Biochemist: The target is the YpoC-like domain-containing protein from Paenisporosarcina.

Target sequence: MIRFDAKHAHKEHLSGILSQWSTLKEMIQDAFKLKNKGVHEQMLLGIKLYEDLLVQVSESTSFKPDEIQDYEIIPLNGKERYIFIITNSNRYVASSQLNELFDETIKKIARLRIKSN

Starting nanobody, numbered sequentially along the chain: QVQLVETGGGLVQPGGSLRLSCTASGFYFHKYSMNWVRQAPGKGLEWLSSIEPFLGITTYADSVKGRFTISRDNAKNTLYLQMNSLQPDDTAVYFCARARPGGDGTELEYWGQGTQVTVSS

Structure prediction before any mutation:
Amino acid sequence: MIRFDAKHAHKEHLSGILSQWSTLKEMIQDAFKLKNKGVHEQMLLGIKLYEDLLVQVSESTSFKPDEIQDYEIIPLNGKERYIFIITNSNRYVASSQLNELFDETIKKIARLRIKSN
Amino acid sequence: QVQLVETGGGLVQPGGSLRLSCTASGFYFHKYSMNWVRQAPGKGLEWLSSIEPFLGITTYADSVKGRFTISRDNAKNTLYLQMNSLQPDDTAVYFCARARPGGDGTELEYWGQGTQVTVSS
Repeated sequence: MIRFDAKHAHKEHLSGILSQWSTLKEMIQDAFKLKNKGVHEQMLLGIKLYEDLLVQVSESTSFKPDEIQDYEIIPLNGKERYIFIITNSNRYVASSQLNELFDETIKKIARLRIKSN
Repeated sequence: QVQLVETGGGLVQPGGSLRLSCTASGFYFHKYSMNWVRQAPGKGLEWLSSIEPFLGITTYADSVKGRFTISRDNAKNTLYLQMNSLQPDDTAVYFCARARPGGDGTELEYWGQGTQVTVSS
């Protein structure tokens, strides 16, 4: 079990990653709309940012993909959803799933911060 | 306790290059924005560059843009500054610093001791 790190999960620690995701999310949507060849690269950045979120709020020094199910913070079915996203990163549906996974993880972070008090 | 230790300074001729390192301990290095700042003799502090922990987004002061490159190796808890095309007015003590979370880079809360860079023929 990779434990939740409440100290590094407060808003001041997350503001940068959430701002970057907001920008990147729009860039990914635009890339799919314009059928931009670079959408795969944008999706790889989005996936990396999600991995960074997991590490940021966990007692972990680096992301370990084979341990994704061990992150306390991972949402329901998070492993299967993550695998779908990384194996379909050039498809629009993966971008939608990444956005949903991001949102659900943020909600779970908020719940776990409250319980840590 | 938070520690930041700069190394790699020295004497270099104009047009030369140096690579500075900053080794961090006592905190989760990978979770923080890191910065380089310098102080030339008799002058105030000058912010040079920042690197964010997520995606590694970098920013630079206009005075060093294109000549200096900030980077980090989270596995080694080390921050780097590659300095190219050095000029005599780059002579300064160079500091690495950790920014306060949620800040704008002007709230540097932990500093290293600094390393001297001297550019002279």

Structural biologist: All structures and binding effects here are predicted by computation; none is measured in a laboratory.

Biochemist: How does the binder fare with p.Tyr32Ser + p.Leu55Phe?

Structural biologist: In CDR1, Tyr32 hydrogen-bonds to target His8 and rests against His8 and His13. In CDR2, Leu55 contacts target Leu45, Lys48 and Leu49, and its backbone hydrogen-bonds to Asp52. Predicted affinity falls sharply, so the starting design remains the current lead. The mutant has no reliable binding pose. Losing the ring or crowding the leucine's site could be responsible.

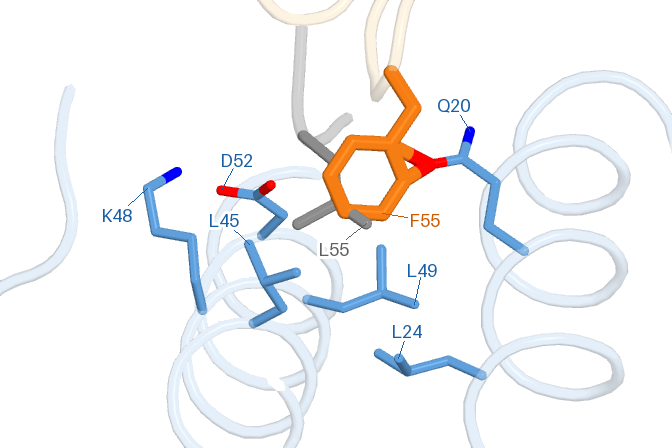
The p.Leu55Phe change, with the old side chain gray, the new one orange and target residues, including Leu45, Lys48 and Leu49, blue. Dashes in these pictures mark polar contacts in a single prediction; the text counts only contacts that most of the models share.

Biochemist: What about p.Gly103Pro?

Structural biologist: This CDR3 glycine has no consistent contact with the target. The mutant comes out ahead in the prediction and becomes the current lead. Pro103 only grazes target Ser15, so the gain may come from proline restricting a flexible loop.

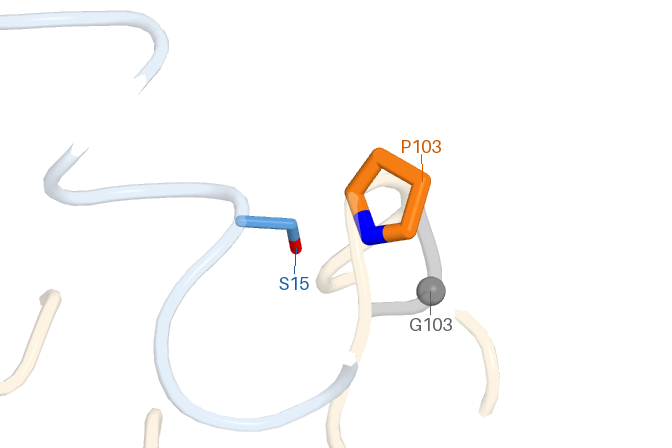
The p.Gly103Pro change near target Ser15, with the old binder laid onto the new pose.

Biochemist: And p.Phe54Ala + p.Pro103Asn on that background?

Structural biologist: Phe54 in CDR2 lies against target Gly16, Ile17, Gln20 and Asp52, while Pro103 brushes Ser15. The mutant is far inferior by the score and cannot be placed with confidence. A glycine in a helix leaves room for a broad ring, which alanine probably cannot replace, though losing the proline may contribute.

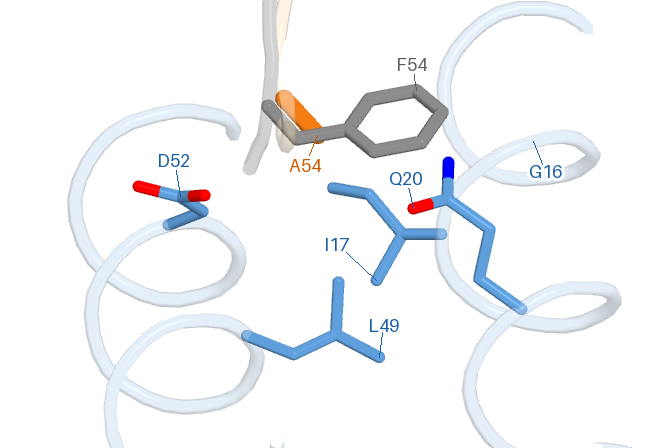
The p.Phe54Ala change beside target Gly16, Ile17 and Gln20.

Biochemist: What happens with p.His30Phe + p.Tyr32Phe?

Structural biologist: His30 in CDR1 hydrogen-bonds to the backbone of target Ser60 and touches Thr61; Tyr32 bonds to target His8. Together the changes are predicted to be very harmful, leaving the pose uncertain. Phenylalanine keeps a ring but cannot make either side-chain hydrogen bond, which suggests that at least one matters.

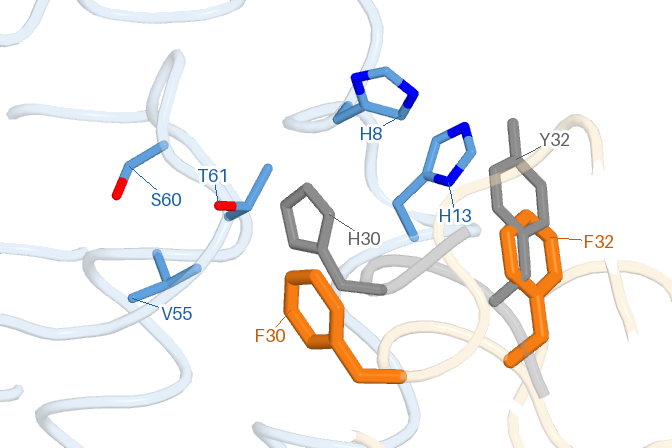
The p.His30Phe + p.Tyr32Phe changes with target His8, His13, Ser60 and Thr61.

Biochemist: How about p.Tyr32Phe + p.Ser33Asp?

Structural biologist: Tyr32 sits against target His8 and His13, while its CDR1 neighbour Ser33 has no regular partner. This mutant comes out far behind in the prediction, with no dependable pose. The missing tyrosine hydroxyl is again a suspect, but so is the added negative charge.

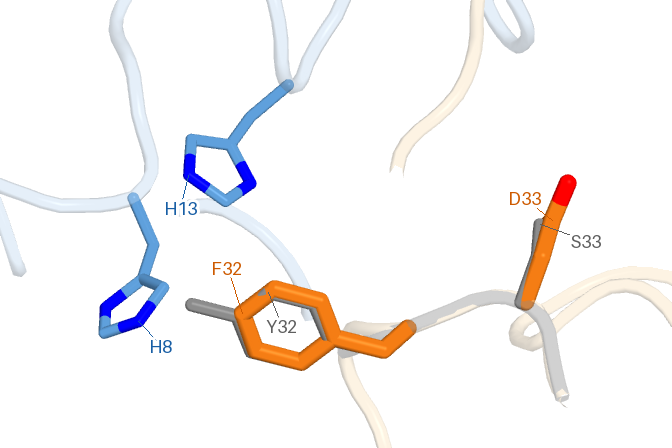
The p.Tyr32Phe + p.Ser33Asp changes laid onto the earlier pose, near target His8 and His13.

Biochemist: What does p.Phe54Ser do?

Structural biologist: It removes the ring covering target Gly16, Ile17, Gln20 and Asp52. Predicted affinity falls steeply, and no convincing complex emerges. Pro103 is retained this time, so the loss traces to position 54. A small polar side chain probably leaves that helical surface uncovered.

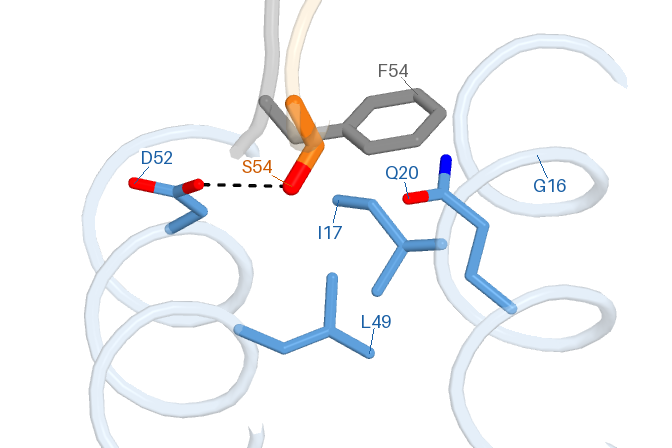
The p.Phe54Ser change facing target Gly16, Ile17, Gln20 and Asp52.

Biochemist: And next door, p.Leu55Arg?

Structural biologist: In the current lead, Leu55 nestles against target Lys48 and Leu49, with its backbone bonded to Asp52. The mutant is far inferior by the score. Its placement is unresolved, but arginine plausibly suits this site poorly, bringing charge to a nonpolar contact beside an already positive lysine.

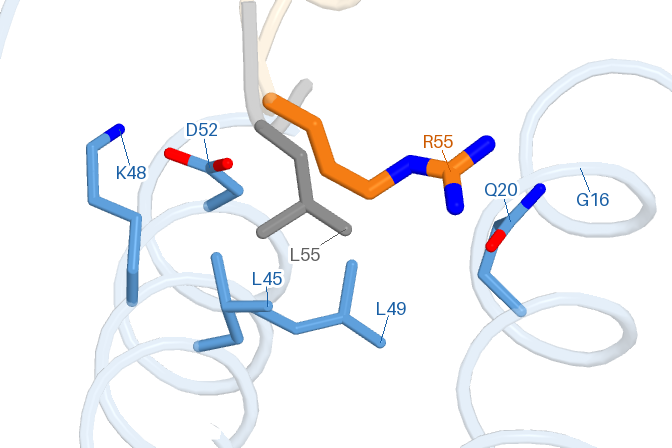
The p.Leu55Arg change laid onto the earlier pose, near target Lys48, Leu49 and Asp52.

Biochemist: What comes of p.Pro53Ala + p.Pro103Gly?

Structural biologist: Pro53 in CDR2 makes no lasting target contact, and Pro103 just reaches target Ser15. The pair is predicted to be strongly harmful, and the pose is unreliable. It undoes the earlier gain at 103 and may loosen two loops at once; alanine's share cannot be separated.

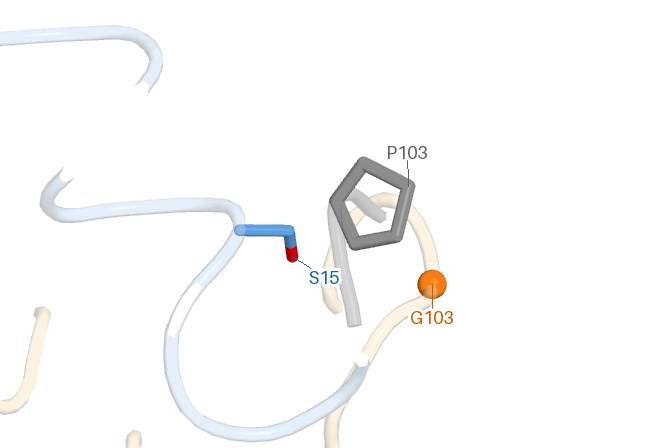
The p.Pro103Gly change beside target Ser15.

Biochemist: What about p.Pro53Val alone?

Structural biologist: That replaces the same CDR2 proline, which has no regular target partner. It is predicted to be harmless, about level with the current lead, and is not carried forward. Val53 lightly touches target Asp52 and Gln56, while binder Ile57 loses its contact with target Gln20. These small effects may cancel, and proline itself appears dispensable here.

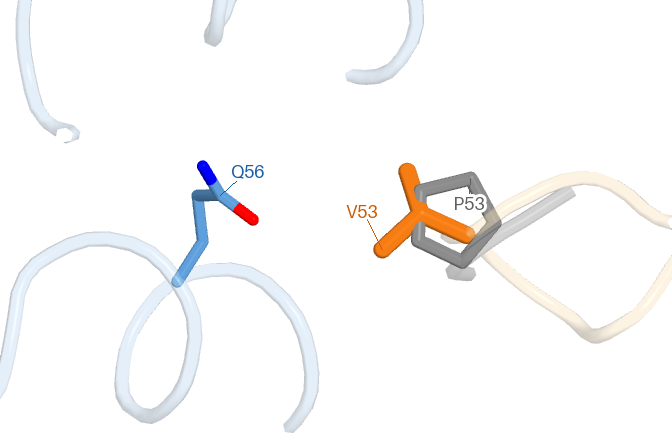
The p.Pro53Val change beside target Gln56.

Biochemist: How does p.Gly102Lys do?

Structural biologist: Gly102 in CDR3 makes a backbone-to-backbone hydrogen bond with target Glu12. The mutant comes out far behind in the prediction, without a trustworthy pose. Such a close approach may need glycine's small size or its unusual freedom of backbone angles.

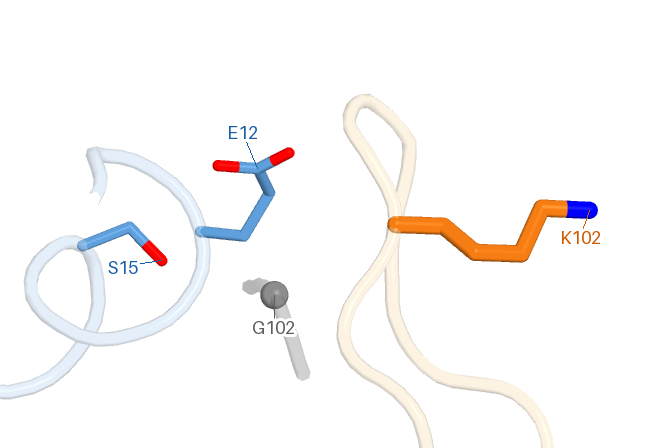
The p.Gly102Lys change laid onto the earlier pose, near target Glu12 and Ser15.

Biochemist: And p.Leu55Tyr + p.Gly102Tyr?

Structural biologist: Leu55 contacts target Lys48 and Leu49, and Gly102 holds the backbone of target Glu12. Predicted affinity falls a long way, and the new contacts cannot be assigned. A bulky ring could crowd either site, but the pair does not tell us which.

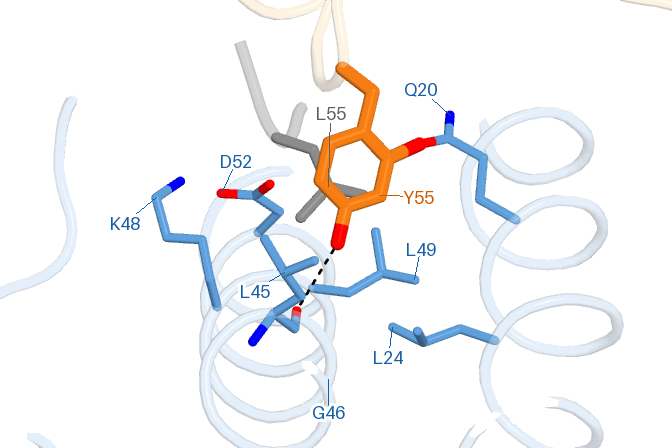
The p.Leu55Tyr change among target Leu45, Lys48, Leu49 and Asp52.

Biochemist: What is predicted for p.Tyr28Arg + p.Pro101Arg?

Structural biologist: Tyr28 in CDR1 leans on target His8, and Pro101 in CDR3 fits against target Glu12 and His13. The mutant is greatly inferior by the score, with no settled pose. Exchanging rings for long, flexible, charged chains may cost packing at either position.

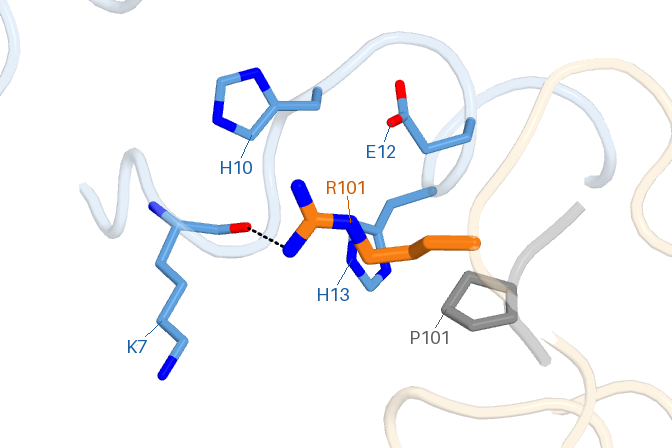
The p.Pro101Arg change near target Lys7, His10, Glu12 and His13.

Biochemist: What about p.Lys31Tyr?

Structural biologist: Lys31 in CDR1 forms a salt bridge with target Asp5, lies along His8 and Gln56, and hydrogen-bonds to the backbones of Gln56 and Ser58. The change is predicted to be very harmful. No clear pose results, presumably because tyrosine cannot replace an ammonium group that supplies both charge and hydrogen bonds.

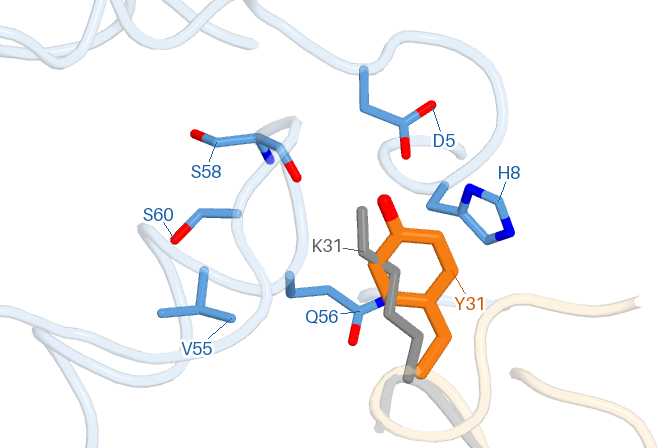
The p.Lys31Tyr change laid onto the earlier pose, near target Asp5, Gln56 and Ser58.

Biochemist: And p.Glu52Ile?

Structural biologist: Binder Glu52, in CDR2, hydrogen-bonds to target Gln20 in the starting design but has no persistent contact in the current lead. Predicted affinity falls heavily, and the pose becomes uncertain. The contacts do not explain this; an effect on loop shape is one possibility.

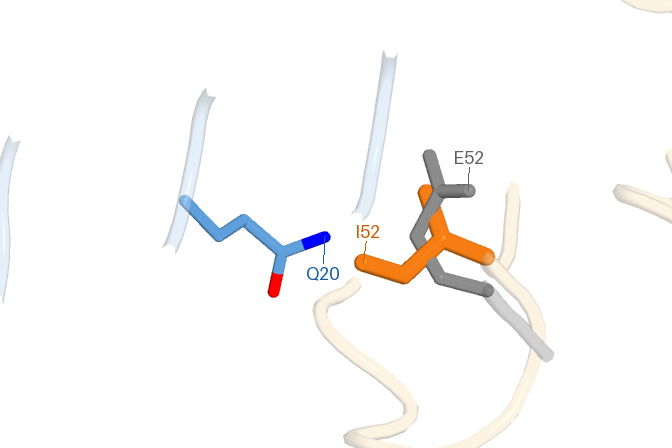
The p.Glu52Ile change beside target Gln20.

Biochemist: How does p.Phe54Lys + p.Gly102Ala compare?

Structural biologist: Phe54 covers the patch around target Gly16 and Ile17, while Gly102 bonds to target Glu12. The mutant comes out far behind in the prediction and cannot be positioned reliably. Either change could be responsible: lysine lacks the flat nonpolar face, and even a methyl group might obstruct the backbone approach at 102.

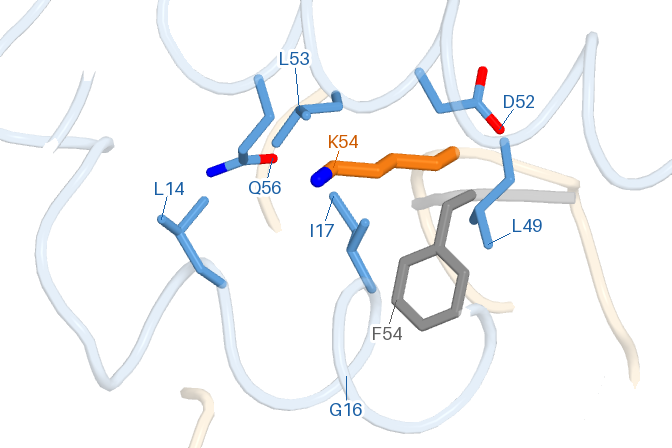
The p.Phe54Lys change laid onto the earlier pose, near target Gly16, Ile17 and Asp52.

Biochemist: What happens with p.Tyr28Gln + p.Pro103Ser?

Structural biologist: Tyr28 rests on target His8, and Pro103 skims target Ser15. Predicted affinity rises sharply, and this mutant becomes the current lead. Gln28 still lies against target His8 and adds hydrogen bonds to Asp5 and His8, while Ser103 has no consistent contact. The amide's new bonds are a plausible reason, but neither change appears alone, so serine may contribute through the loop's conformation.

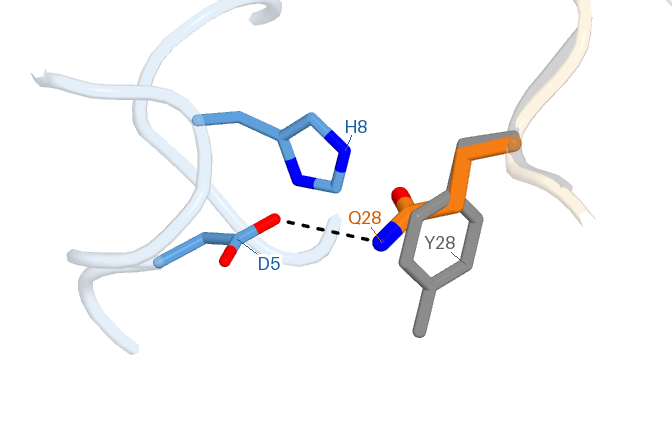
The p.Tyr28Gln change with target Asp5 and His8.

Biochemist: From there, what does p.Lys31Leu do?

Structural biologist: Lys31 still pairs with target Asp5 and bonds to the backbones of Gln56 and Ser58. The mutant is far inferior by the score, with no credible pose. Leucine, like tyrosine, offers packing surface without charge, so both results suggest that the site needs lysine's charged tip.

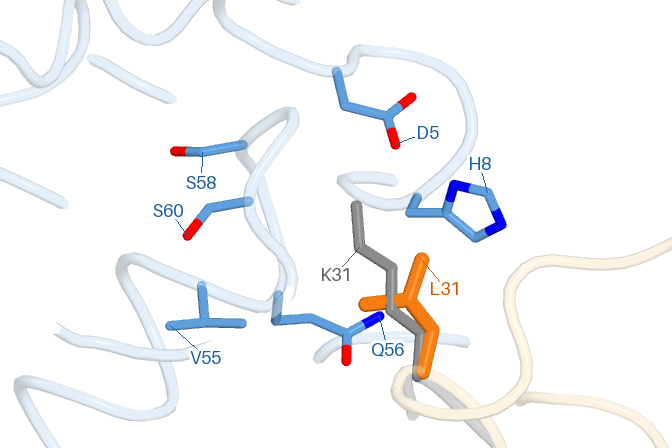
The p.Lys31Leu change laid onto the earlier pose, near target Asp5, Gln56 and Ser58.

Biochemist: And p.Tyr32Trp?

Structural biologist: Tyr32 retains its hydrogen bond to target His8 and its packing against His8 and His13. The change is predicted to be severely harmful, and the binding arrangement is unclear. Being aromatic seems insufficient: tryptophan is larger and puts its hydrogen-bond donor in a different place.

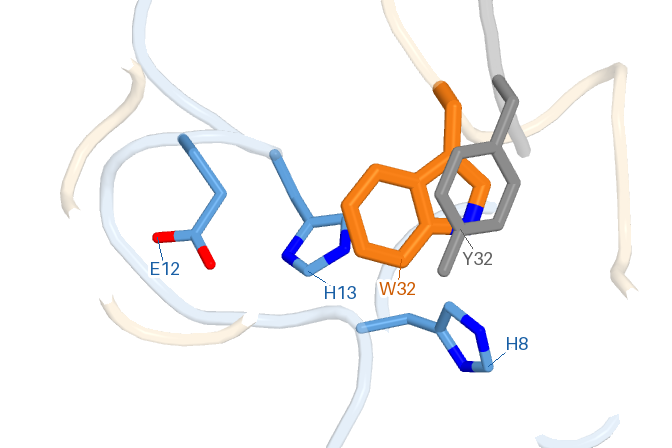
The p.Tyr32Trp change near target His8, Glu12 and His13.

Biochemist: What about p.Ile57Thr?

Structural biologist: Ile57 in CDR2 sits against target Gln20. The mutant comes out far behind in the prediction. Thr57 makes no stable contact, and binder Phe54 loses target Gln20 and Leu49 while gaining Gln56. The larger, nonpolar isoleucine may therefore both cover Gln20 and help seat the nearby ring.

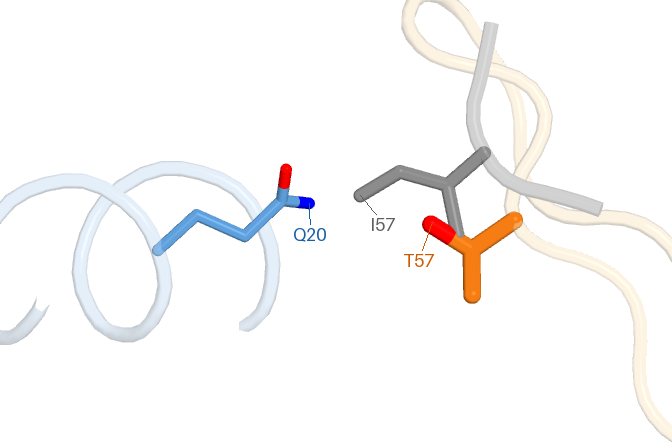
The p.Ile57Thr change beside target Gln20.

Biochemist: Which design is best overall?

Structural biologist: The one carrying p.Tyr28Gln + p.Gly103Ser relative to the start, with position 103 reached by way of proline. It is far superior to the starting nanobody by the score, although confidence in its predicted interface is only moderate.

Final sequence: QVQLVETGGGLVQPGGSLRLSCTASGFQFHKYSMNWVRQAPGKGLEWLSSIEPFLGITTYADSVKGRFTISRDNAKNTLYLQMNSLQPDDTAVYFCARARPGSDGTELEYWGQGTQVTVSS

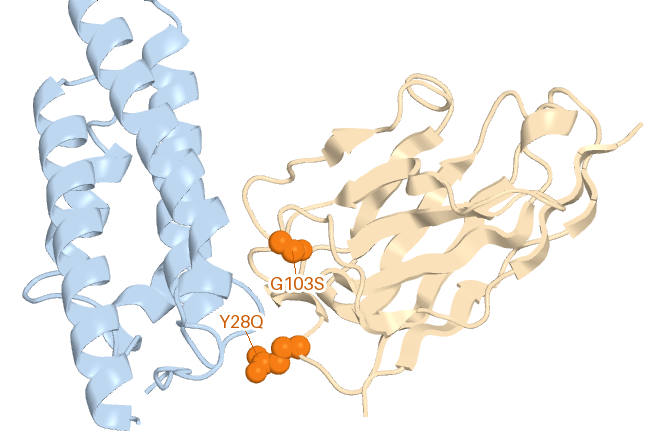
The whole final complex, with the target pale blue, the binder pale orange and the changed side chains, Gln28 and Ser103, as orange spheres.

Biochemist: So what does this target want from a binder?

Structural biologist: The predictions favor a polar CDR1 around target Asp5 and His8. That means positively charged Lys31, the ring and hydroxyl of Tyr32, and probably a hydrogen-bonding Gln28, with His30 reaching the backbone of target Ser60. In CDR2 they favor nonpolar side chains against the helices: aromatic Phe54 over target Gly16 and Ile17, Leu55 against target Lys48 and Leu49, and Ile57 against target Gln20. In CDR3 they favor keeping compact Pro101 and Gly102, which allow a close approach to target Glu12.

There is some latitude at binder position 53, which accepts valine, and at 103, where proline improves on glycine and serine does well alongside Gln28. The predictions argue against shrinking Phe54 or Ile57, putting arginine at 55, removing the charge at 31, swapping Tyr32 for a larger ring, or adding bulk at 102. They also favor keeping binder Glu52, even though it has no steady contact in the best design.